# Substitutions in a minibinder against BolA

The target is the BolA protein: MSNMQQHLTEQLKTALSPSHLEVINESHNHSGPARESHFKLIVVSDYFNDLKLIERHRFINRLFKEEMSHIHALAMHTYTPDEWQMKNGAPDSPKCAGGSES

The starting minibinder: NMKIVRSRQAGDLVIEAWGKPDDDYYNVFIIIIDDDGEPHGLAFEIEKKEFDKEFKKVKNKKDLKKLILKFAEEFEIDNLIKIIKKKLKQ

Predicted starting complex, target first:
């Protein structure tokens, strides 16, 4: 885990107590010599239940304002736990109850 | 210290540029909602002069789509490029 990747991870854990968190270094997929230039965030947190989408992105943008001078691009996807479950075909879905139940 | 200096929202598209008076850079973020309703965010730092030169050209939603495509291509965000190109054809 890179120093910036570890730093972003720890900051997000402290700020948002996420139920699911991915901090992905995508720098090798992009032009240029920087090894820590591109990151993608997937952040699932109950703290987002009270925030509209724009407010979630404002929060993360403000949280990382100093880090953005070292990161070329930061892609992000934010979800509440309920939104995350619906995106992944949540286990509690009635049509998925028990699969091949007899 | 940082506050919104430039902003545009047009339906499924948002761009905000945040800055301080004594700084030469904006912290910018973009949100795109794709045809499936999925939100995609992108944040980056950019020189105020570079951003403002392009931002002042935006007169309508089509121009905003073009600006977002320019940034998505500059930062090589393939999924955003596909999404915004599709929106430009609509």
């Amino acid at each position: 885990m890179s120093n910036m990747q570890q730093h972003l991870t720890e900051q997000l854990k402290t700020a948002l107590s996420p139920s699911h968190l991915e901090v992905i270094n995508e720098s090798h997929n992009h032009s240029g010599p920087a090894r820590e230039s591109h990151f993608k965030l997937i952040v699932v947190s109950d703290y987002f239940n009270d925030l509209k989408l724009i407010e979630r992105h404002r929060f993360i943008n403000r949280l990382f304002k100093e880090e953005m001078s070292h990161i070329h691009a930061l892609a992000m996807h934010t979800y509440t736990p309920d939104e995350w479950q619906m995106k992944n075909g949540a286990p509690d879905s009635p049509k998925c109850a028990g699969g091949s139940e007899s | 210290n940082m506050k919104i200096v430039r902003s545009r929202q047009a339906g499924d598209l948002v761009i905000e540029a945040w800055g301080k008076p004594d700084d030469d850079y904006y912290n910018v973020f973009i949100i795109i909602i794709d045809d499936d309703g999925e939100p995609h965010g992108l944040a980056f730092e950019i020189e105020k002069k570079e951003f403002d030169k392009e931002f002042k050209k935006v007169k309508n939603k089509k121009d905003l789509k073009k600006l977002i495509l320019k940034f998505a291509e500059e930062f090589e965000i393939d999924n955003l490029i596909k999404i915004i190109k599709k929106k430009l054809k609509q």

All structures here are predicted, and effects on binding are judged from computed interface scores rather than measured.

## E76G

Binder loop residue Glu76 rests against target His30 and Ser31 and hydrogen-bonds to both. What happens with glycine here?

Prediction: The variant ranks worse than the starting design and cannot be confidently placed on the target. Glycine probably gives up side-chain hydrogen bonds while loosening the loop.

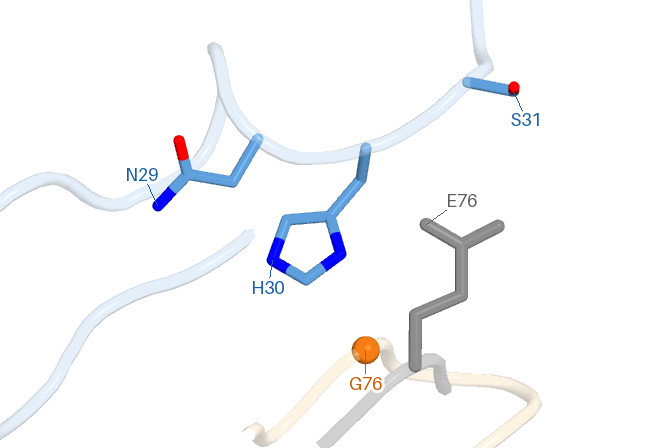
E76G, with the old side chain in gray, the new residue in orange, and target Asn29, His30 and Ser31 in blue. Only one of the repeated predictions is pictured each time, with dashes for its possible hydrogen bonds; the discussion ignores those that don't recur across predictions.

## A43M

Ala43, on the binder's fourth strand, makes a backbone hydrogen bond with target Leu74. How does methionine compare?

Prediction: This is a predicted gain, and A43M becomes the running best. Met43 keeps the backbone bond and reaches target Ile60, Asn61, Met68, Leu74 and Met76. Its flexible side chain likely fills a mostly hydrophobic pocket that alanine leaves empty.

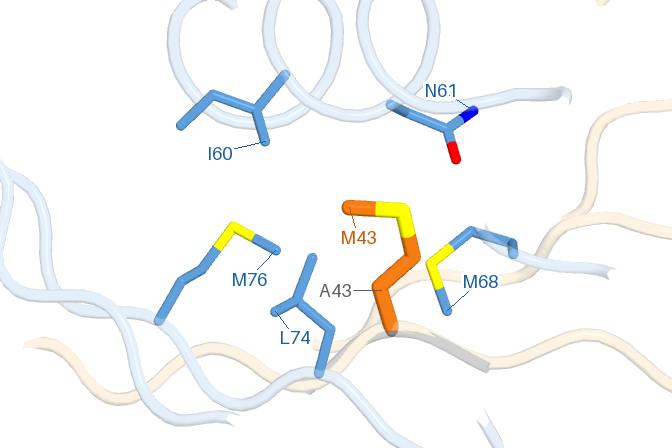
A43M with target Ile60, Asn61, Met68, Leu74 and Met76.

## M43F

Binder Met43 now sits among target Ile60, Asn61, Met68, Leu74 and Met76. What does phenylalanine do in its place?

Prediction: Predicted affinity is far lower, and no reliable binding arrangement emerges. Both residues are hydrophobic, so shape is the likely problem: a rigid ring may not fit where methionine can bend.

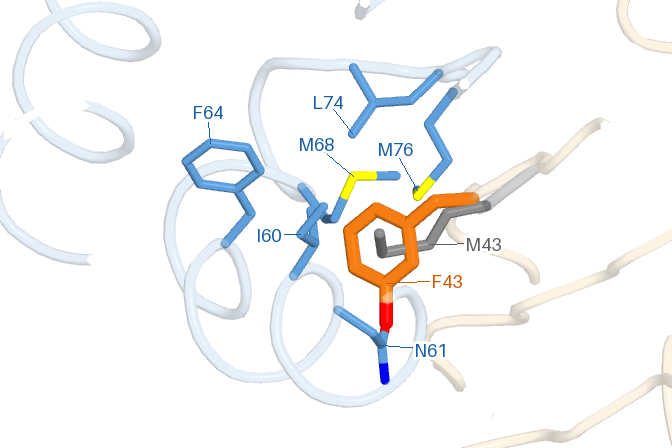
M43F with target Ile60, Asn61, Phe64, Met68, Leu74 and Met76.

## N1D/W18A

Binder loop residue Asn1 has no steady target contact, while Trp18 on the second strand lies against target Arg58. How do aspartate and alanine, respectively, fare?

Prediction: The pair brings a large predicted loss. Asp1 remains free of the target, and Ala18 only grazes target Asn61. Losing an aromatic face against arginine is the likelier cause, though neither substitution is tested alone.

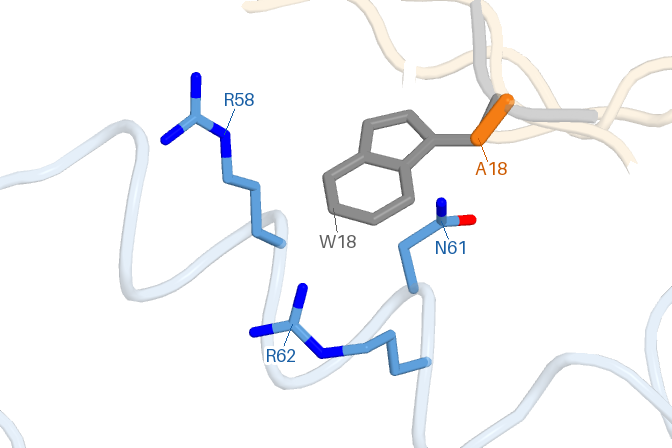
W18A with target Arg58, Asn61 and Arg62.

## D36N/M43A

Binder loop residue Asp36 makes no lasting target contact, while Met43 occupies the pocket by target Met68 and Leu74. What if they become asparagine and alanine?

Prediction: The variant is far inferior by the score, and its placement is uncertain. Emptying the pocket is a plausible cause, given the A43M result, but D36N may contribute.

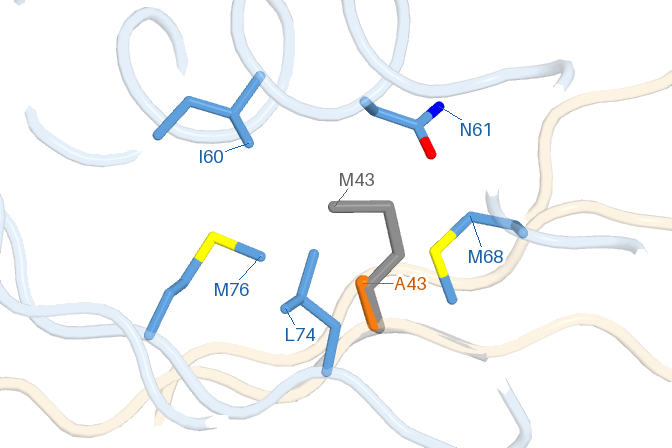
M43A laid onto the earlier design's pose, with target Ile60, Asn61, Met68, Leu74 and Met76.

## V14N/W18S

On the binder's second strand, Val14 touches target Ile54 and Trp18 touches target Arg58. What follows from asparagine and serine at these positions?

Prediction: This design ranks far worse, with no dependable fit to the target. Small polar side chains probably cannot replace the nonpolar surface covering the target helix, although the two effects cannot be separated.

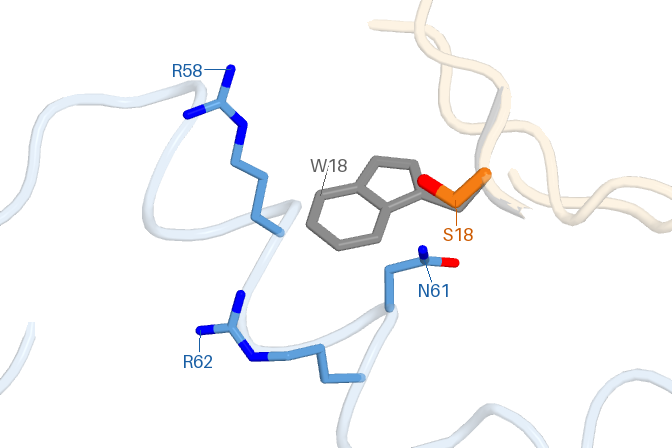
W18S laid onto the earlier design's pose, with target Arg58, Asn61 and Arg62.

## H40N

His40, on the binder's fourth strand, leans against target His77. How does asparagine compare?

Prediction: Predicted affinity is lower. Asn40 still touches target His77, so the contacts alone do not explain the result. Histidine's ring may offer a broader packing surface than the amide.

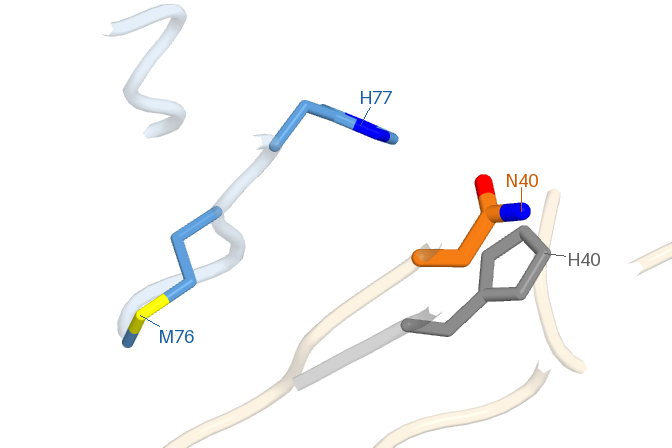
H40N with target Met76 and His77.

## G41W/F75Q

Binder Gly41, on the fourth strand, pairs its backbone with target Met76. Binder Phe75, in the second helix, touches target His72 and Ala73 and makes a backbone hydrogen bond to target His38. What do tryptophan and glutamine do here?

Prediction: The result is a predicted loss, and the binder docks differently. Trp41 touches target His38, Ala73 and Ala75, with its backbone now paired to target His72 and Leu74. Gln75 makes a backbone hydrogen bond to target Asn61. Tryptophan's bulk, the missing phenyl ring, or both may displace the original strand pairing.

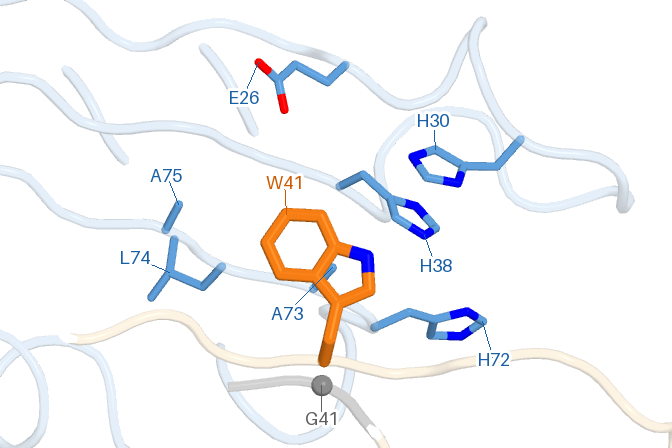
G41W, with the old binder laid onto the new pose, near target His38, His72, Ala73, Leu74 and Ala75.

## I31V

Ile31, on the binder's third strand, nestles against target Leu53, Ile54 and His57. What is the effect of valine, one carbon smaller?

Prediction: The variant ranks far worse and has no convincing docked position. This hydrophobic patch seems to need isoleucine's full reach, so even a conservative substitution can matter greatly.

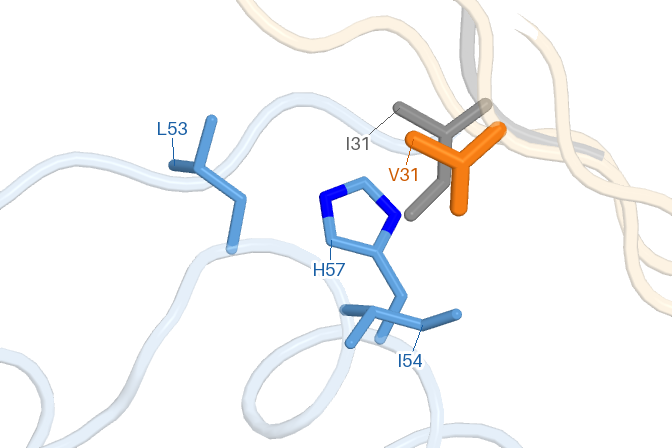
I31V with target Leu53, Ile54 and His57.

## G41V

Binder Gly41 meets target Met76 through a backbone hydrogen bond. What happens when valine adds a side chain?

Prediction: The predicted loss is large. Val41 keeps the bond and adds contacts with target His57 and Met76, so lost contacts are not the explanation. A branched side chain may crowd a spot where the chains approach closely.

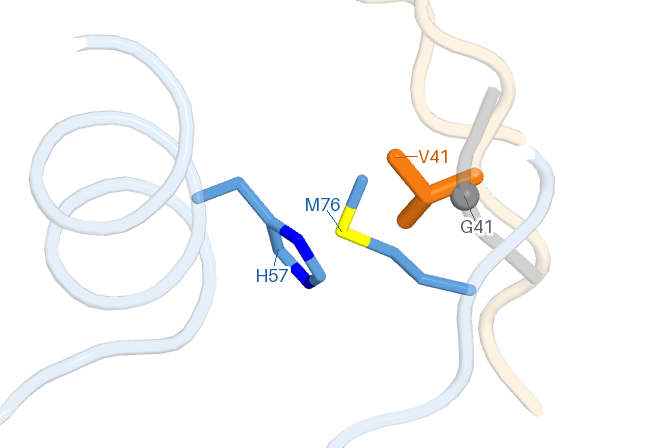
G41V with target His57 and Met76.

## G41I

Binder Gly41 remains paired with the backbone of target Met76. How does isoleucine fare there?

Prediction: It is far inferior by the score, and the complex cannot be modelled with confidence. Alongside the valine and tryptophan variants, this suggests that the original arrangement leaves little room for a bulky side chain.

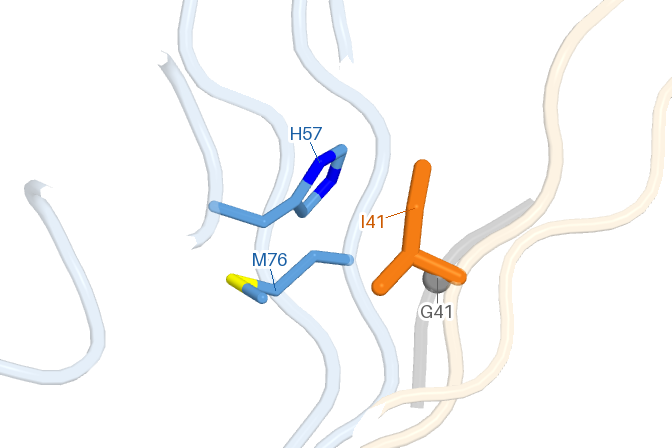
G41I with target His57 and Met76.

## F29K

Phe29, on the binder's third strand, lies across target Ile54, His57, Arg58 and Asn61. What does lysine do here?

Prediction: Predicted affinity is far lower, and the binder's position is unresolved. Lysine probably sacrifices broad aromatic packing while bringing a positive charge near target Arg58.

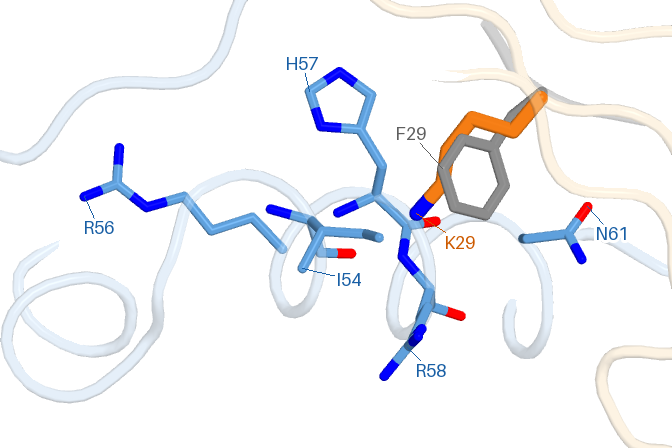
F29K laid onto the earlier design's pose, with target Ile54, His57, Arg58 and Asn61.

## M2F

Binder loop residue Met2 touches target Lys65. How does phenylalanine compare?

Prediction: The variant is superior by the score, making M2F/A43M the running best. Phe2 touches target Asn61 as well as Lys65. Binder Trp18 also gains contact with target Asn61, and binder Asn27 with target Met68. The ring may help this edge of the binder settle against the helix.

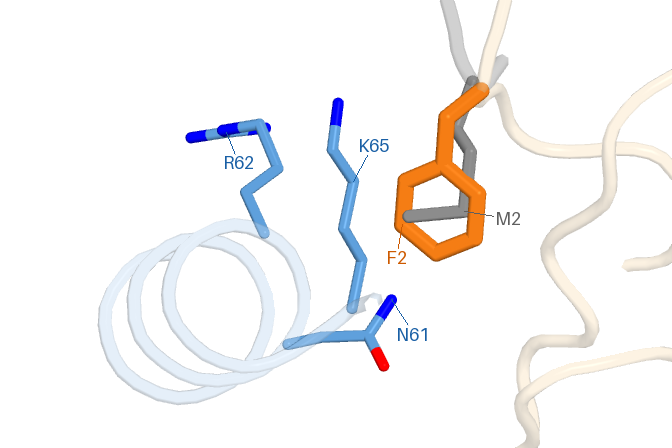
M2F with target Asn61, Arg62 and Lys65.

## E16Y

Glu16, on the binder's second strand, touches target Ile54 and Arg58 and forms a salt bridge with the latter. What if it becomes tyrosine?

Prediction: A large predicted loss follows, with no trustworthy placement on the target. Neutral tyrosine cannot keep the salt bridge, and its ring may also crowd the site.

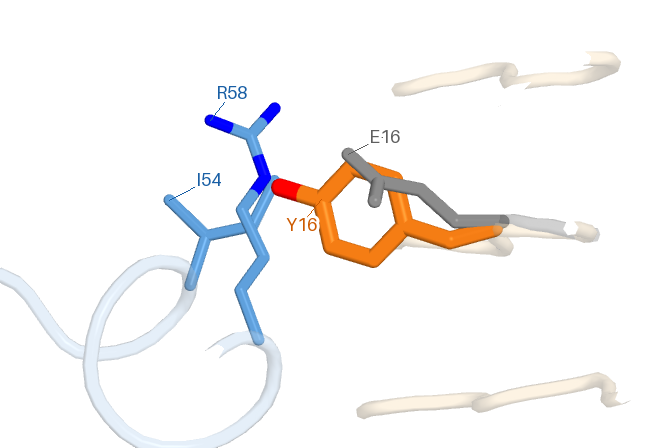
E16Y laid onto the earlier design's pose, with target Ile54 and Arg58.

## E47S

Glu47, on the binder's fourth strand, has no steady contact with the target. What comes of serine here?

Prediction: The design ranks better, and the running best becomes M2F/A43M/E47S. Ser47 makes no steady contact either. Elsewhere, binder Phe2 trades target Asn61 for Arg62, and binder Trp18 loses target Asn61. These shifts do not clearly explain the gain, which may be indirect.

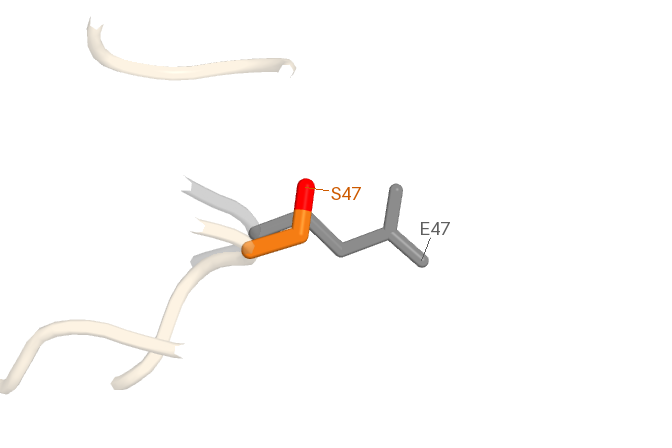
E47S, with no target residue close enough to be drawn.

## E45R/E74N

Binder Glu45, on the fourth strand, touches target Ser69, while binder Glu74, in the second helix, only brushes target His72. How do arginine and asparagine, respectively, fare?

Prediction: Predicted affinity is higher, and both substitutions join the running best. Arg45 still touches target Ser69 and adds a hydrogen bond to the backbone of target Lys65. Asn74 has no lasting target contact, and binder Phe2 regains target Asn61. Unlike glutamate, arginine can donate a hydrogen bond to a backbone carbonyl, which may help, but the gain cannot be assigned to either substitution alone.

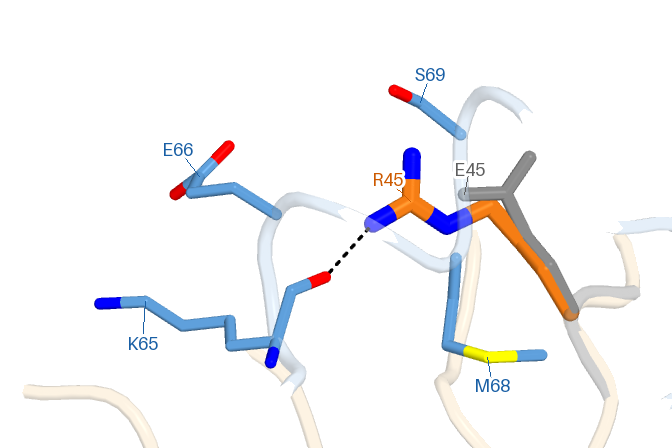
E45R with target Lys65, Glu66, Met68 and Ser69.

## E16D/M43H

Binder Glu16 forms a salt bridge with target Arg58, and binder Met43 contacts target Asn61, Met68, Leu74 and Met76. What happens with aspartate and histidine in their places?

Prediction: The variant ranks far worse. Asp16 keeps the salt bridge. His43 retains the backbone bond, touches target Asn61 and Met68 and hydrogen-bonds to Asn61, but loses the packing against target Leu74 and Met76. Target Arg58 gains binder Ile4 and loses binder Phe29, binder Asn27 leaves target Met68, and binder Lys20 moves away from target Lys65. A polar ring in a hydrophobic pocket is a plausible cause, though the shorter aspartate may also contribute.

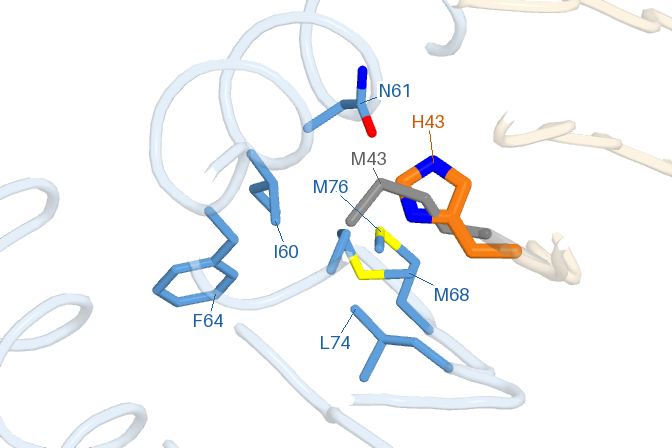
M43H with target Ile60, Asn61, Phe64, Met68, Leu74 and Met76.

## What BolA wants from a binder

The best design overall carries M2F/A43M/E45R/E47S/E74N. It ranks far better than the start, and its interface is predicted with confidence.

Its sequence: NFKIVRSRQAGDLVIEAWGKPDDDYYNVFIIIIDDDGEPHGLMFRISKKEFDKEFKKVKNKKDLKKLILKFAENFEIDNLIKIIKKKLKQ

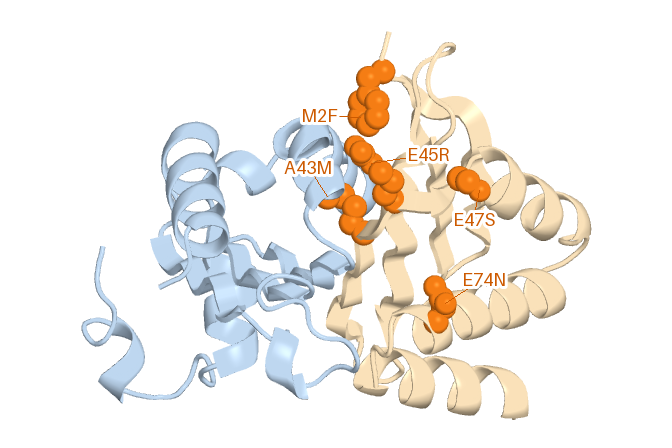
The final complex, with the target in pale blue, the binder in pale orange, and side chains that differ from the start as orange spheres.

The predictions favor a binder strand whose backbone pairs with target Leu74 and Met76. Along that strand, they prefer histidine at position 40, glycine at 41 and flexible, hydrophobic methionine at 43. Beside it, binder Phe29 and Ile31 supply large nonpolar side chains for the target helix from Leu53 to Asn61, and an aromatic residue at binder position 2 extends the coverage. Binder Val14 and Trp18 also appear worth keeping, though they are changed only in paired substitutions.

Among polar contacts, the predictions favor an acidic binder residue 16 opposite target Arg58, and binder Glu76 hydrogen-bonding to target His30 and Ser31. Binder Arg45 and Asn74 are favored as a pair, and Ser47 for reasons the contacts leave open.

The predictions argue against bulk at binder position 41, rings at 43, a shorter side chain at 31, a positive charge at 29, tyrosine at 16 and glycine at 76. Extra contacts appear to help only where the target has room for them.